# Nanobody substitutions at a hemin receptor interface

The target was the hemin receptor from Rhodospirillales: MDQSDAYDDELPAGIGPHEGRELELMLAGEKPLAMFNDDLPEGMEPPEIAFDPYMAEGRFAKGEVVMPAPGFKNERLRYYFYALPGEEWRTARMIEILRGLIEQHLPTTPELETETGRLLGYDDADIQVFLDRFFRPEK

The starting nanobody, numbered sequentially, was: EVQLVESGGGLVQPGGSLTLSCAASGFTIMSANSAWYRQAPGKKRELVAFIGHDGSTEYMDSVKGRFTISRDNAKNSVYLQMNSLRAEDTAVYYCAATAPFTGMTSWGQGTLVTVSS

Structure prediction before any mutation:
Amino acid sequence: MDQSDAYDDELPAGIGPHEGRELELMLAGEKPLAMFNDDLPEGMEPPEIAFDPYMAEGRFAKGEVVMPAPGFKNERLRYYFYALPGEEWRTARMIEILRGLIEQHLPTTPELETETGRLLGYDDADIQVFLDRFFRPEK
Amino acid sequence: EVQLVESGGGLVQPGGSLTLSCAASGFTIMSANSAWYRQAPGKKRELVAFIGHDGSTEYMDSVKGRFTISRDNAKNSVYLQMNSLRAEDTAVYYCAATAPFTGMTSWGQGTLVTVSS
């Protein structure tokens, strides 16, 4: 049954629940890990520019990994992470997950999406909303 | 199974317009971040336009003001409106969508756009 709330379907969540607000949330201590990569539209300023000044203040621990670019033959893509102090284990776990998906060609699953959402600091209620929409085709 | 199917490519003269379509199945496009990429012969694939699940958009500089990405959630589809086409826009265009948290990307097979006088 389609009971769409037309103006509610235009949810004002920004560029995703945390997207576009990662630095703000991490500086407030509300987000323990942010993940980015170098796959940006030409001319767009990388998030790295805004985050790196805070490394000198000890606010974040930075991690990086370079992996095959998904869908791009013979291309590699850098992923980089900022973690709050004490949360660096999240970076290590996220890299393990990415290697499985990208290098070992494992499919994502609701369980992996849930784990990665938790690693990135989303609460379980928000994670469930996104997973229900993503894994439940509209037909 | 997640699938993306592009359509709408073709031959067009400089200054012309095309609309590309990307139909998604196996997932709900509203819950995904979606993008159009392109790859010209001998060049690496580049991100052309992006639309987030929240409706936000980003564009590469060379297409700003000429291209518009949009989404129709009722049709589970993403579109790229291309206006004022130039020869350098000639490429195979690919639709992509990402899983919510891992960012795992699914790709279509591509649709060719040729801009030639």

All structures and binding effects here were computed, not measured, and may be mistaken.

## Across the three CDRs

The first mutant combined Ser31Ala and His53Thr. In CDR1, Ser31 had rested against target Arg133 and Phe134, while His53 in CDR2 met target Pro17. In predicted binding, the pair improved on the start and became the template for further substitutions. Ala31 kept both partners, and Thr53 grazed target Tyr7. Binder Thr28 gained a backbone hydrogen bond to target Phe134, and binder Met30 reached Tyr7. Smaller side chains may have let CDR1 settle closer, though neither substitution was tested alone.

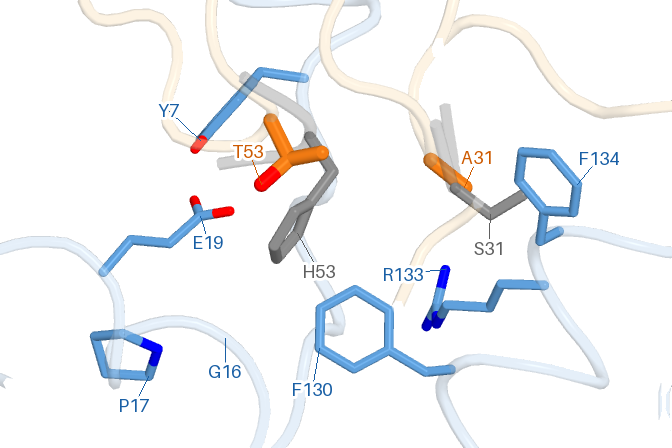
Ser31Ala and His53Thr near target Tyr7, Pro17, Arg133 and Phe134, with old side chains gray, new ones orange and target residues blue. Each close-up shows one of several predicted models, with close polar atoms joined by dashes; only those that persist from model to model count as bonds in the text.

Next came Gly52Trp with Phe101Val. Gly52 had no lasting partner, but Phe101 in CDR3 hydrogen-bonded through its backbone to target Glu113 and sat among target Thr116, Gly117, Tyr122, Ile127, Phe130 and Leu131. Computed binding came out far weaker than for the template. The binder could not be placed reliably, so an underfilled pocket or a crowding tryptophan were only guesses.

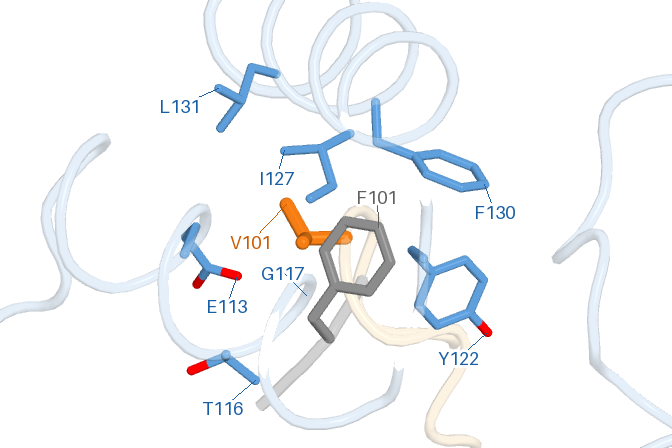
Phe101Val with target Glu113, Tyr122, Ile127 and Phe130.

Met30Leu changed the CDR1 residue lying against target Tyr7. With it in place, the binder was predicted to match the template, and Met30 stayed. Leu30 made no persistent contact, while binder Asp61 gained a backbone bond to target Glu42. The Tyr7 contact was apparently minor or compensated for.

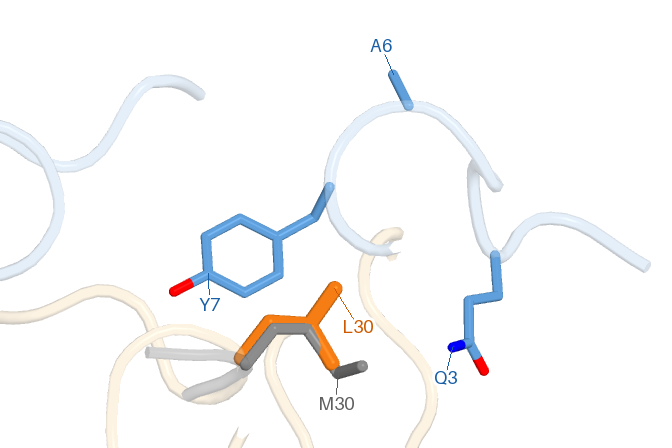
Met30Leu beside target Gln3, Ala6 and Tyr7.

## CDR3 and the target helices

Ala99Met was paired with Phe101His. Ala99 had only brushed target Thr108, Glu113 and Phe134, while Phe101 filled its largely hydrophobic pocket. Judged against the template, this mutant's modelled hold was far looser. No dependable structure emerged, though burying a polar imidazole in that pocket could have been costly.

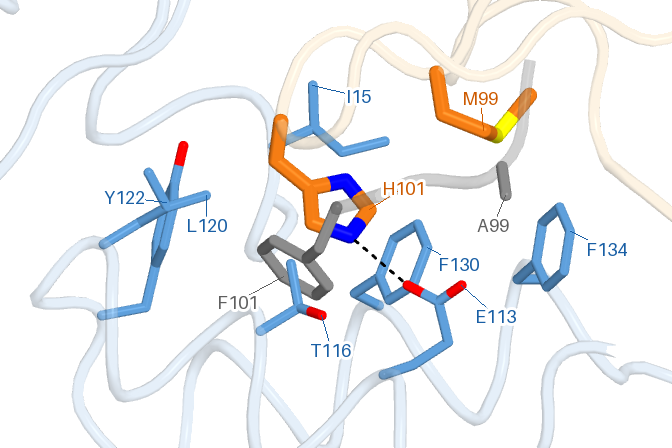
Phe101His and Ala99Met with target Glu113, Tyr122, Phe130 and Phe134.

Pro100Asn replaced a ring that leaned on target Glu113 and Phe134. The mutant lost a great deal of predicted affinity. Asn100 kept both neighbours and even hydrogen-bonded to Glu113, but the binder shifted, and CDR1 lost contacts with target Tyr7 and Phe134. Proline's rigidity probably held CDR3 in a shape that suited the whole interface.

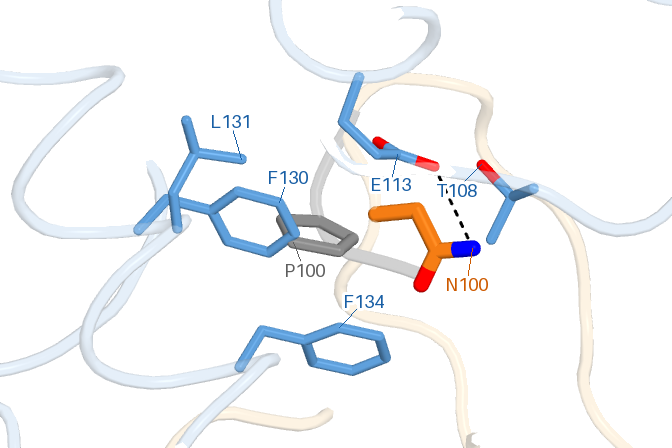
Pro100Asn near target Glu113 and Phe134.

Gly55Phe came with Thr102His. Gly55 had no regular partner, whereas Thr102 touched target Leu101 and Thr116 and bonded to target Glu113 through both backbone and side chain. Should the binder carry both, its affinity was expected to fall steeply. The binding geometry was too uncertain to explain why, although histidine may have been too large for threonine's niche.

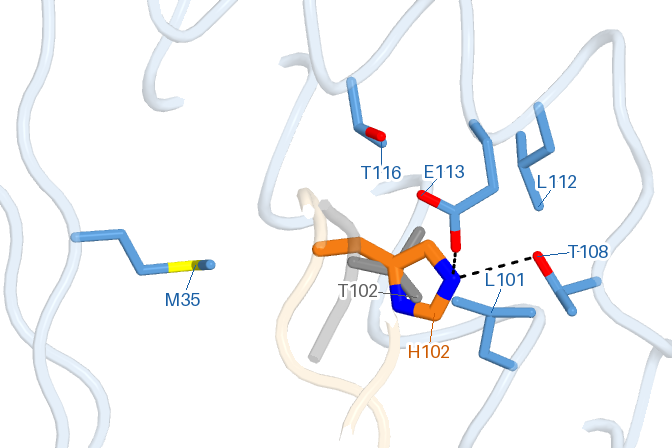
Thr102His among target Leu101, Glu113 and Thr116.

Met104Val shortened a side chain lying against target Leu101 and Ile102. In terms of predicted binding, it was an improvement and became the template. Val104 kept both partners. Binder Val2 reached target Thr108 and binder Thr105 met target Phe134, although binder Thr28 lost its bond to target Arg133. A compact hydrophobe likely covered the same patch with less flexibility to give up.

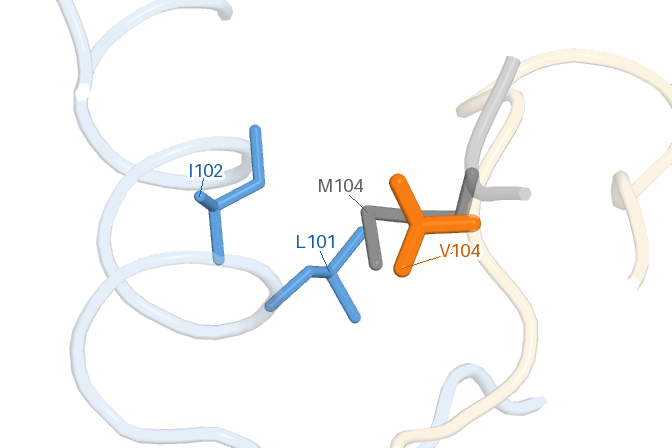
Met104Val beside target Leu101 and Ile102.

Ala99His and Val104Glu altered the light touch near target Glu113 and the contact with that aliphatic patch. Modelled binding came out much weaker than for the template. The binder docked differently, with His99 meeting target Glu113 and Phe130, and Glu104 bonding to target Tyr79. A carboxylate presumably suited the greasy patch poorly, but histidine's bulk may also have contributed.

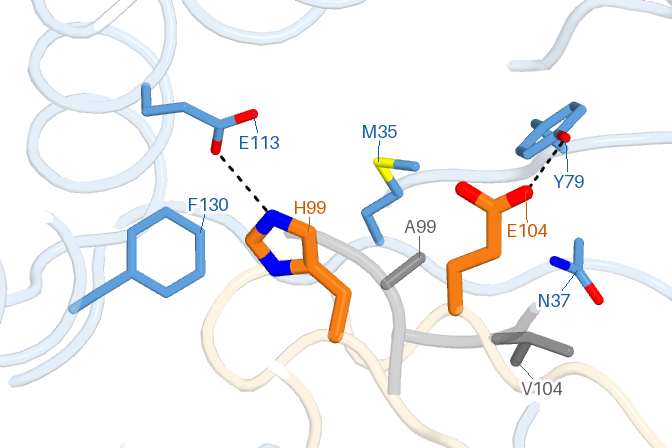
Val104Glu and Ala99His near target Tyr79, Glu113 and Phe130, with the old binder overlaid on the new pose.

Thr98Val accompanied Pro100Arg. Thr98 had skimmed target Phe134, which Pro100 contacted along with target Glu113. With both substitutions, the binder was predicted to underperform the template badly. Val98 had no stable partner, and Arg100 formed a salt bridge to target Glu19, but the binder moved and Thr28 lost its backbone bond to Phe134. As with asparagine, removing proline may have unsettled the loop.

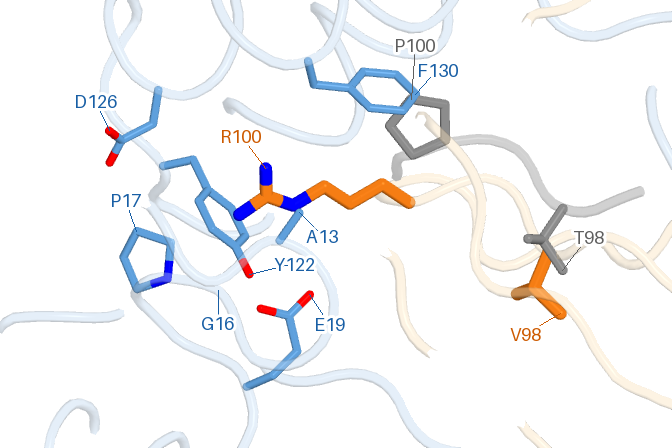
Pro100Arg and Thr98Val with target Glu19, Tyr122 and Phe130.

## CDR2 and the target's acidic residues

Glu58Tyr replaced a CDR2 residue with no consistent target contact. This mutant gained predicted affinity and became the template. Tyr58 lay against target Pro41 and hydrogen-bonded to the backbone of target Glu42, while binder Pro100 reached target Leu131. Aromatic rings stack well on proline, and removing a negative charge near an acidic loop may also have helped.

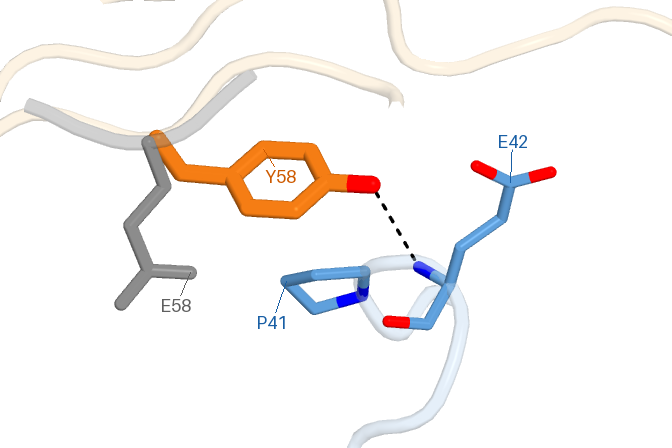
Glu58Tyr beside target Pro41 and Glu42, with the old binder overlaid on the new pose.

Tyr58Asp and Thr102Asn changed that tyrosine and the threonine bonded to target Glu113. Should the binder carry this pair, its affinity was expected to drop sharply. The binder shifted, and Asp58 merely grazed target Met44. Asn102 still bonded to Glu113 and added target Thr108, but left target Thr116. Losing the ring, restoring the charge or disturbing threonine's fit could each have mattered.

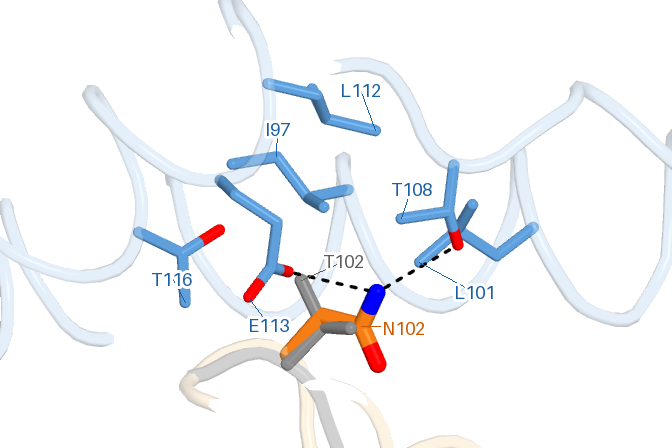
Thr102Asn among target Leu101, Thr108, Glu113 and Thr116.

## The target's two ends

Gly26Tyr was combined with Thr105Lys. Gly26 had lightly touched target Phe135, and Thr105 had rested on target Phe134. In computed binding, the pair was an improvement and became the template. Tyr26 made a backbone hydrogen bond with target Arg136 and lay along target Glu138 and Lys139, while Lys105 formed a salt bridge with target Asp39. Either the wider coverage of the tail or the charge pairing could have explained the gain.

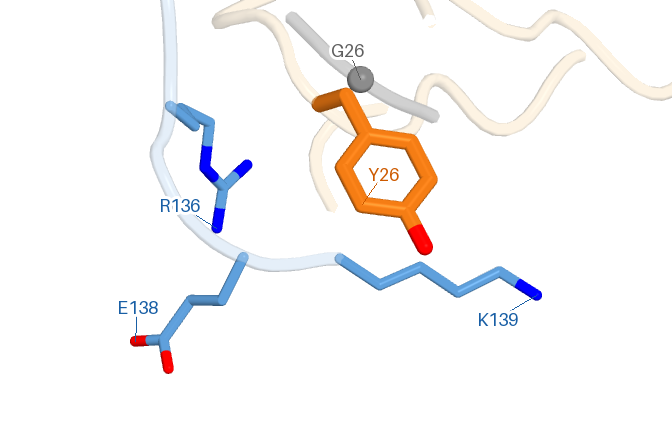
Gly26Tyr beside target Arg136, Glu138 and Lys139.

Thr28Leu removed a residue that, in this template, bonded to the backbones of target Arg133 and Phe134. Predicted binding came out far weaker. Leu28 touched target Arg133 and Arg136 without either bond. The binder shifted, Tyr26 lost its backbone bond, and framework Tyr37 and Arg45 left target Phe72. Since the Arg133 bond had proved dispensable with Met104Val, leucine's bulk was probably part of the problem.

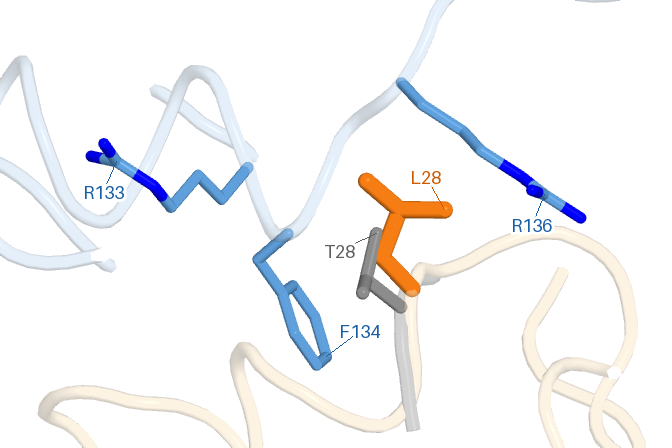
Thr28Leu near target Arg133, Phe134 and Arg136.

Thr28Trp changed the same residue, together with Thr53His. By then, Thr53 shared a backbone bond with target Tyr7 and also bonded to target Asp8. With both in place, the modelled binder fell far short of the template. Trp28 kept the bond to target Phe134 and touched Arg136 but lost Arg133, while His53 turned to target Gly14, Ile15 and Glu19. Larger residues may have fitted poorly at either site.

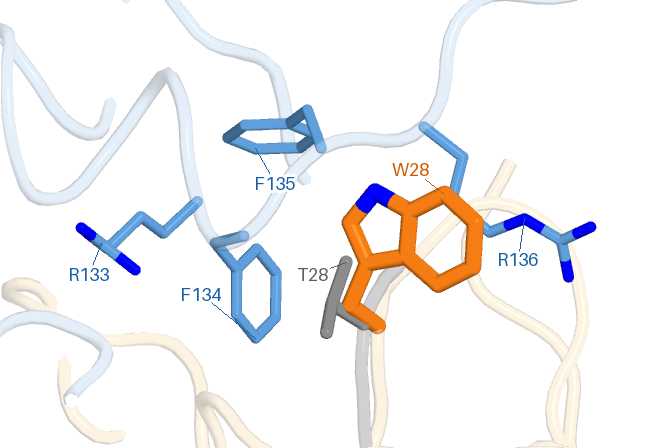
Thr28Trp with target Arg133, Phe134 and Arg136.

Thr53Ile and Ser56Gln replaced that same CDR2 threonine and a serine with no lasting partner. Against the template, the predicted hold was neither firmer nor looser, and neither substitution was kept. Ile53 only brushed target Asp8, and Gln56 remained free. Thr53's hydrogen bonds therefore seemed to contribute little.

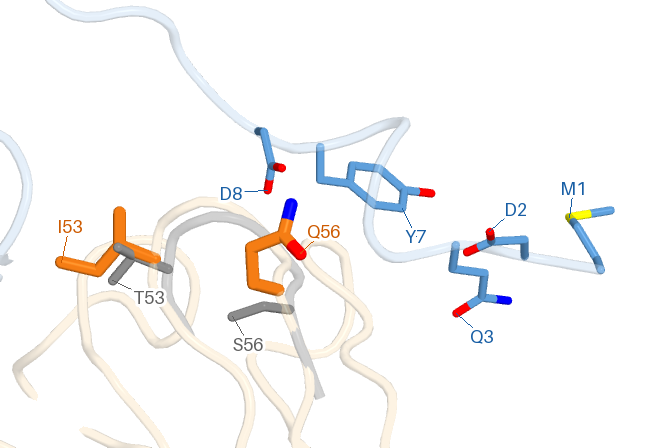
Thr53Ile and Ser56Gln near target Tyr7 and Asp8.

## The CDR3 pocket and the target's tail

Tyr26Val and Phe101Leu exchanged the rings on the target's tail and in its pocket for aliphatic groups. The mutant lost much of its predicted affinity. In a shifted pose, Val26 kept the bond to target Arg136 but traded Glu138 and Lys139 for Phe135. Leu101 no longer reached target Ile127 or Leu131, suggesting an underfilled pocket as one cause.

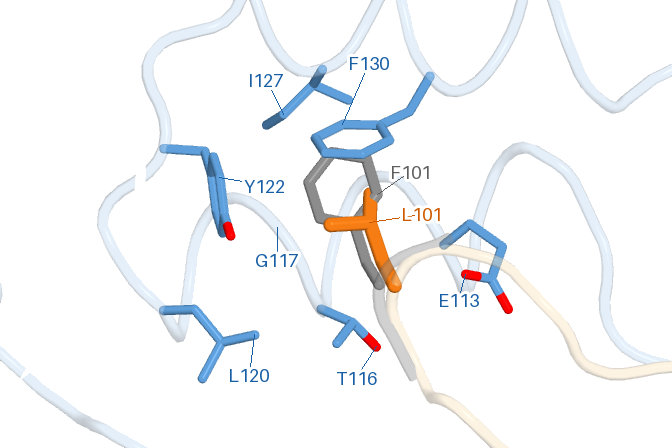
Phe101Leu among target Tyr122, Ile127 and Phe130.

Tyr26Asp and Phe101Trp changed the same tail and pocket contacts. Should the binder carry them, its affinity was expected to fall a long way. Asp26 lost the tail contacts and just grazed target Phe134, while Trp101 kept the pocket partners except target Leu131. Aspartate may have been repelled by target Glu138, or the indole may have fitted awkwardly.

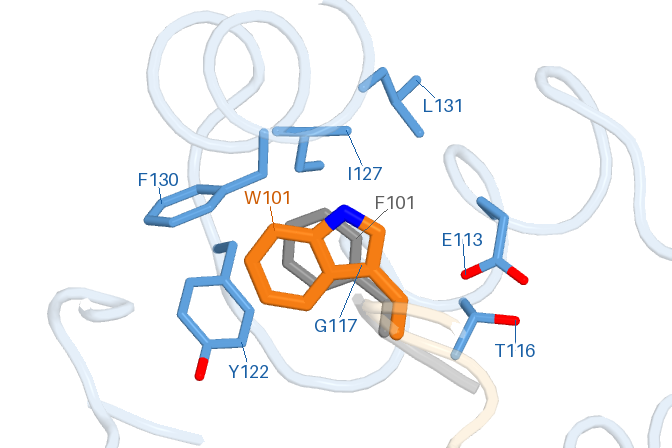
Phe101Trp among target Tyr122, Ile127, Phe130 and Leu131.

Ala99Asn and Pro100Phe replaced neighbours that both touched target Glu113 and Phe134, the alanine only faintly. In predicted binding, this was a large step backward from the template. Asn99 bonded to Glu113, and Phe100 reached target Gly16, Glu19, Tyr122 and Phe130. However, the binder shifted, and CDR1 lost contacts with target Phe134, Arg136 and Glu138. The new local contacts apparently came at the expense of the overall fit.

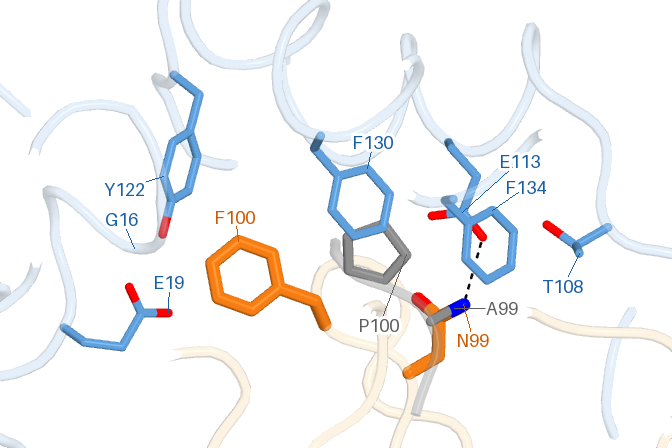
Pro100Phe and Ala99Asn with target Glu19, Glu113, Tyr122 and Phe130.

## The whole interface

The best design carried Gly26Tyr, Ser31Ala, His53Thr, Glu58Tyr, Met104Val and Thr105Lys, and was predicted to bind far better than the start.

Its sequence was: EVQLVESGGGLVQPGGSLTLSCAASYFTIMAANSAWYRQAPGKKRELVAFIGTDGSTYYMDSVKGRFTISRDNAKNSVYLQMNSLRAEDTAVYYCAATAPFTGVKSWGQGTLVTVSS

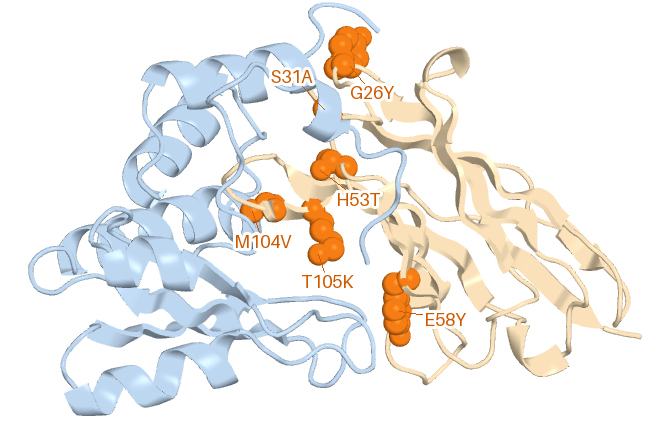
The final complex, with the target pale blue, the binder pale orange and side chains differing from the start as orange spheres.

The predictions favored a binder anchored by CDR3, with rigid Pro100, Phe101 in the hydrophobic pocket, Thr102 bonded to target Glu113 and compact Val104 on target Leu101 and Ile102. Around that core, they favored small, polar Thr28 against the target backbone and aromatic Tyr58 on target Pro41. Tyr26 on the tail, Lys105 opposite target Asp39 and small residues at binder positions 31 and 99 also looked suitable, although, like Phe101 and Thr102, they were tested only in pairs. Binder positions 30, 53 and 56 tolerated some change.

The predictions argued against replacing Pro100 or Phe101, enlarging position 28, or placing acids at binder positions 26, 58 or 104. A new hydrogen bond or salt bridge did not rescue mutants in which CDR1 lost part of its seat on the target.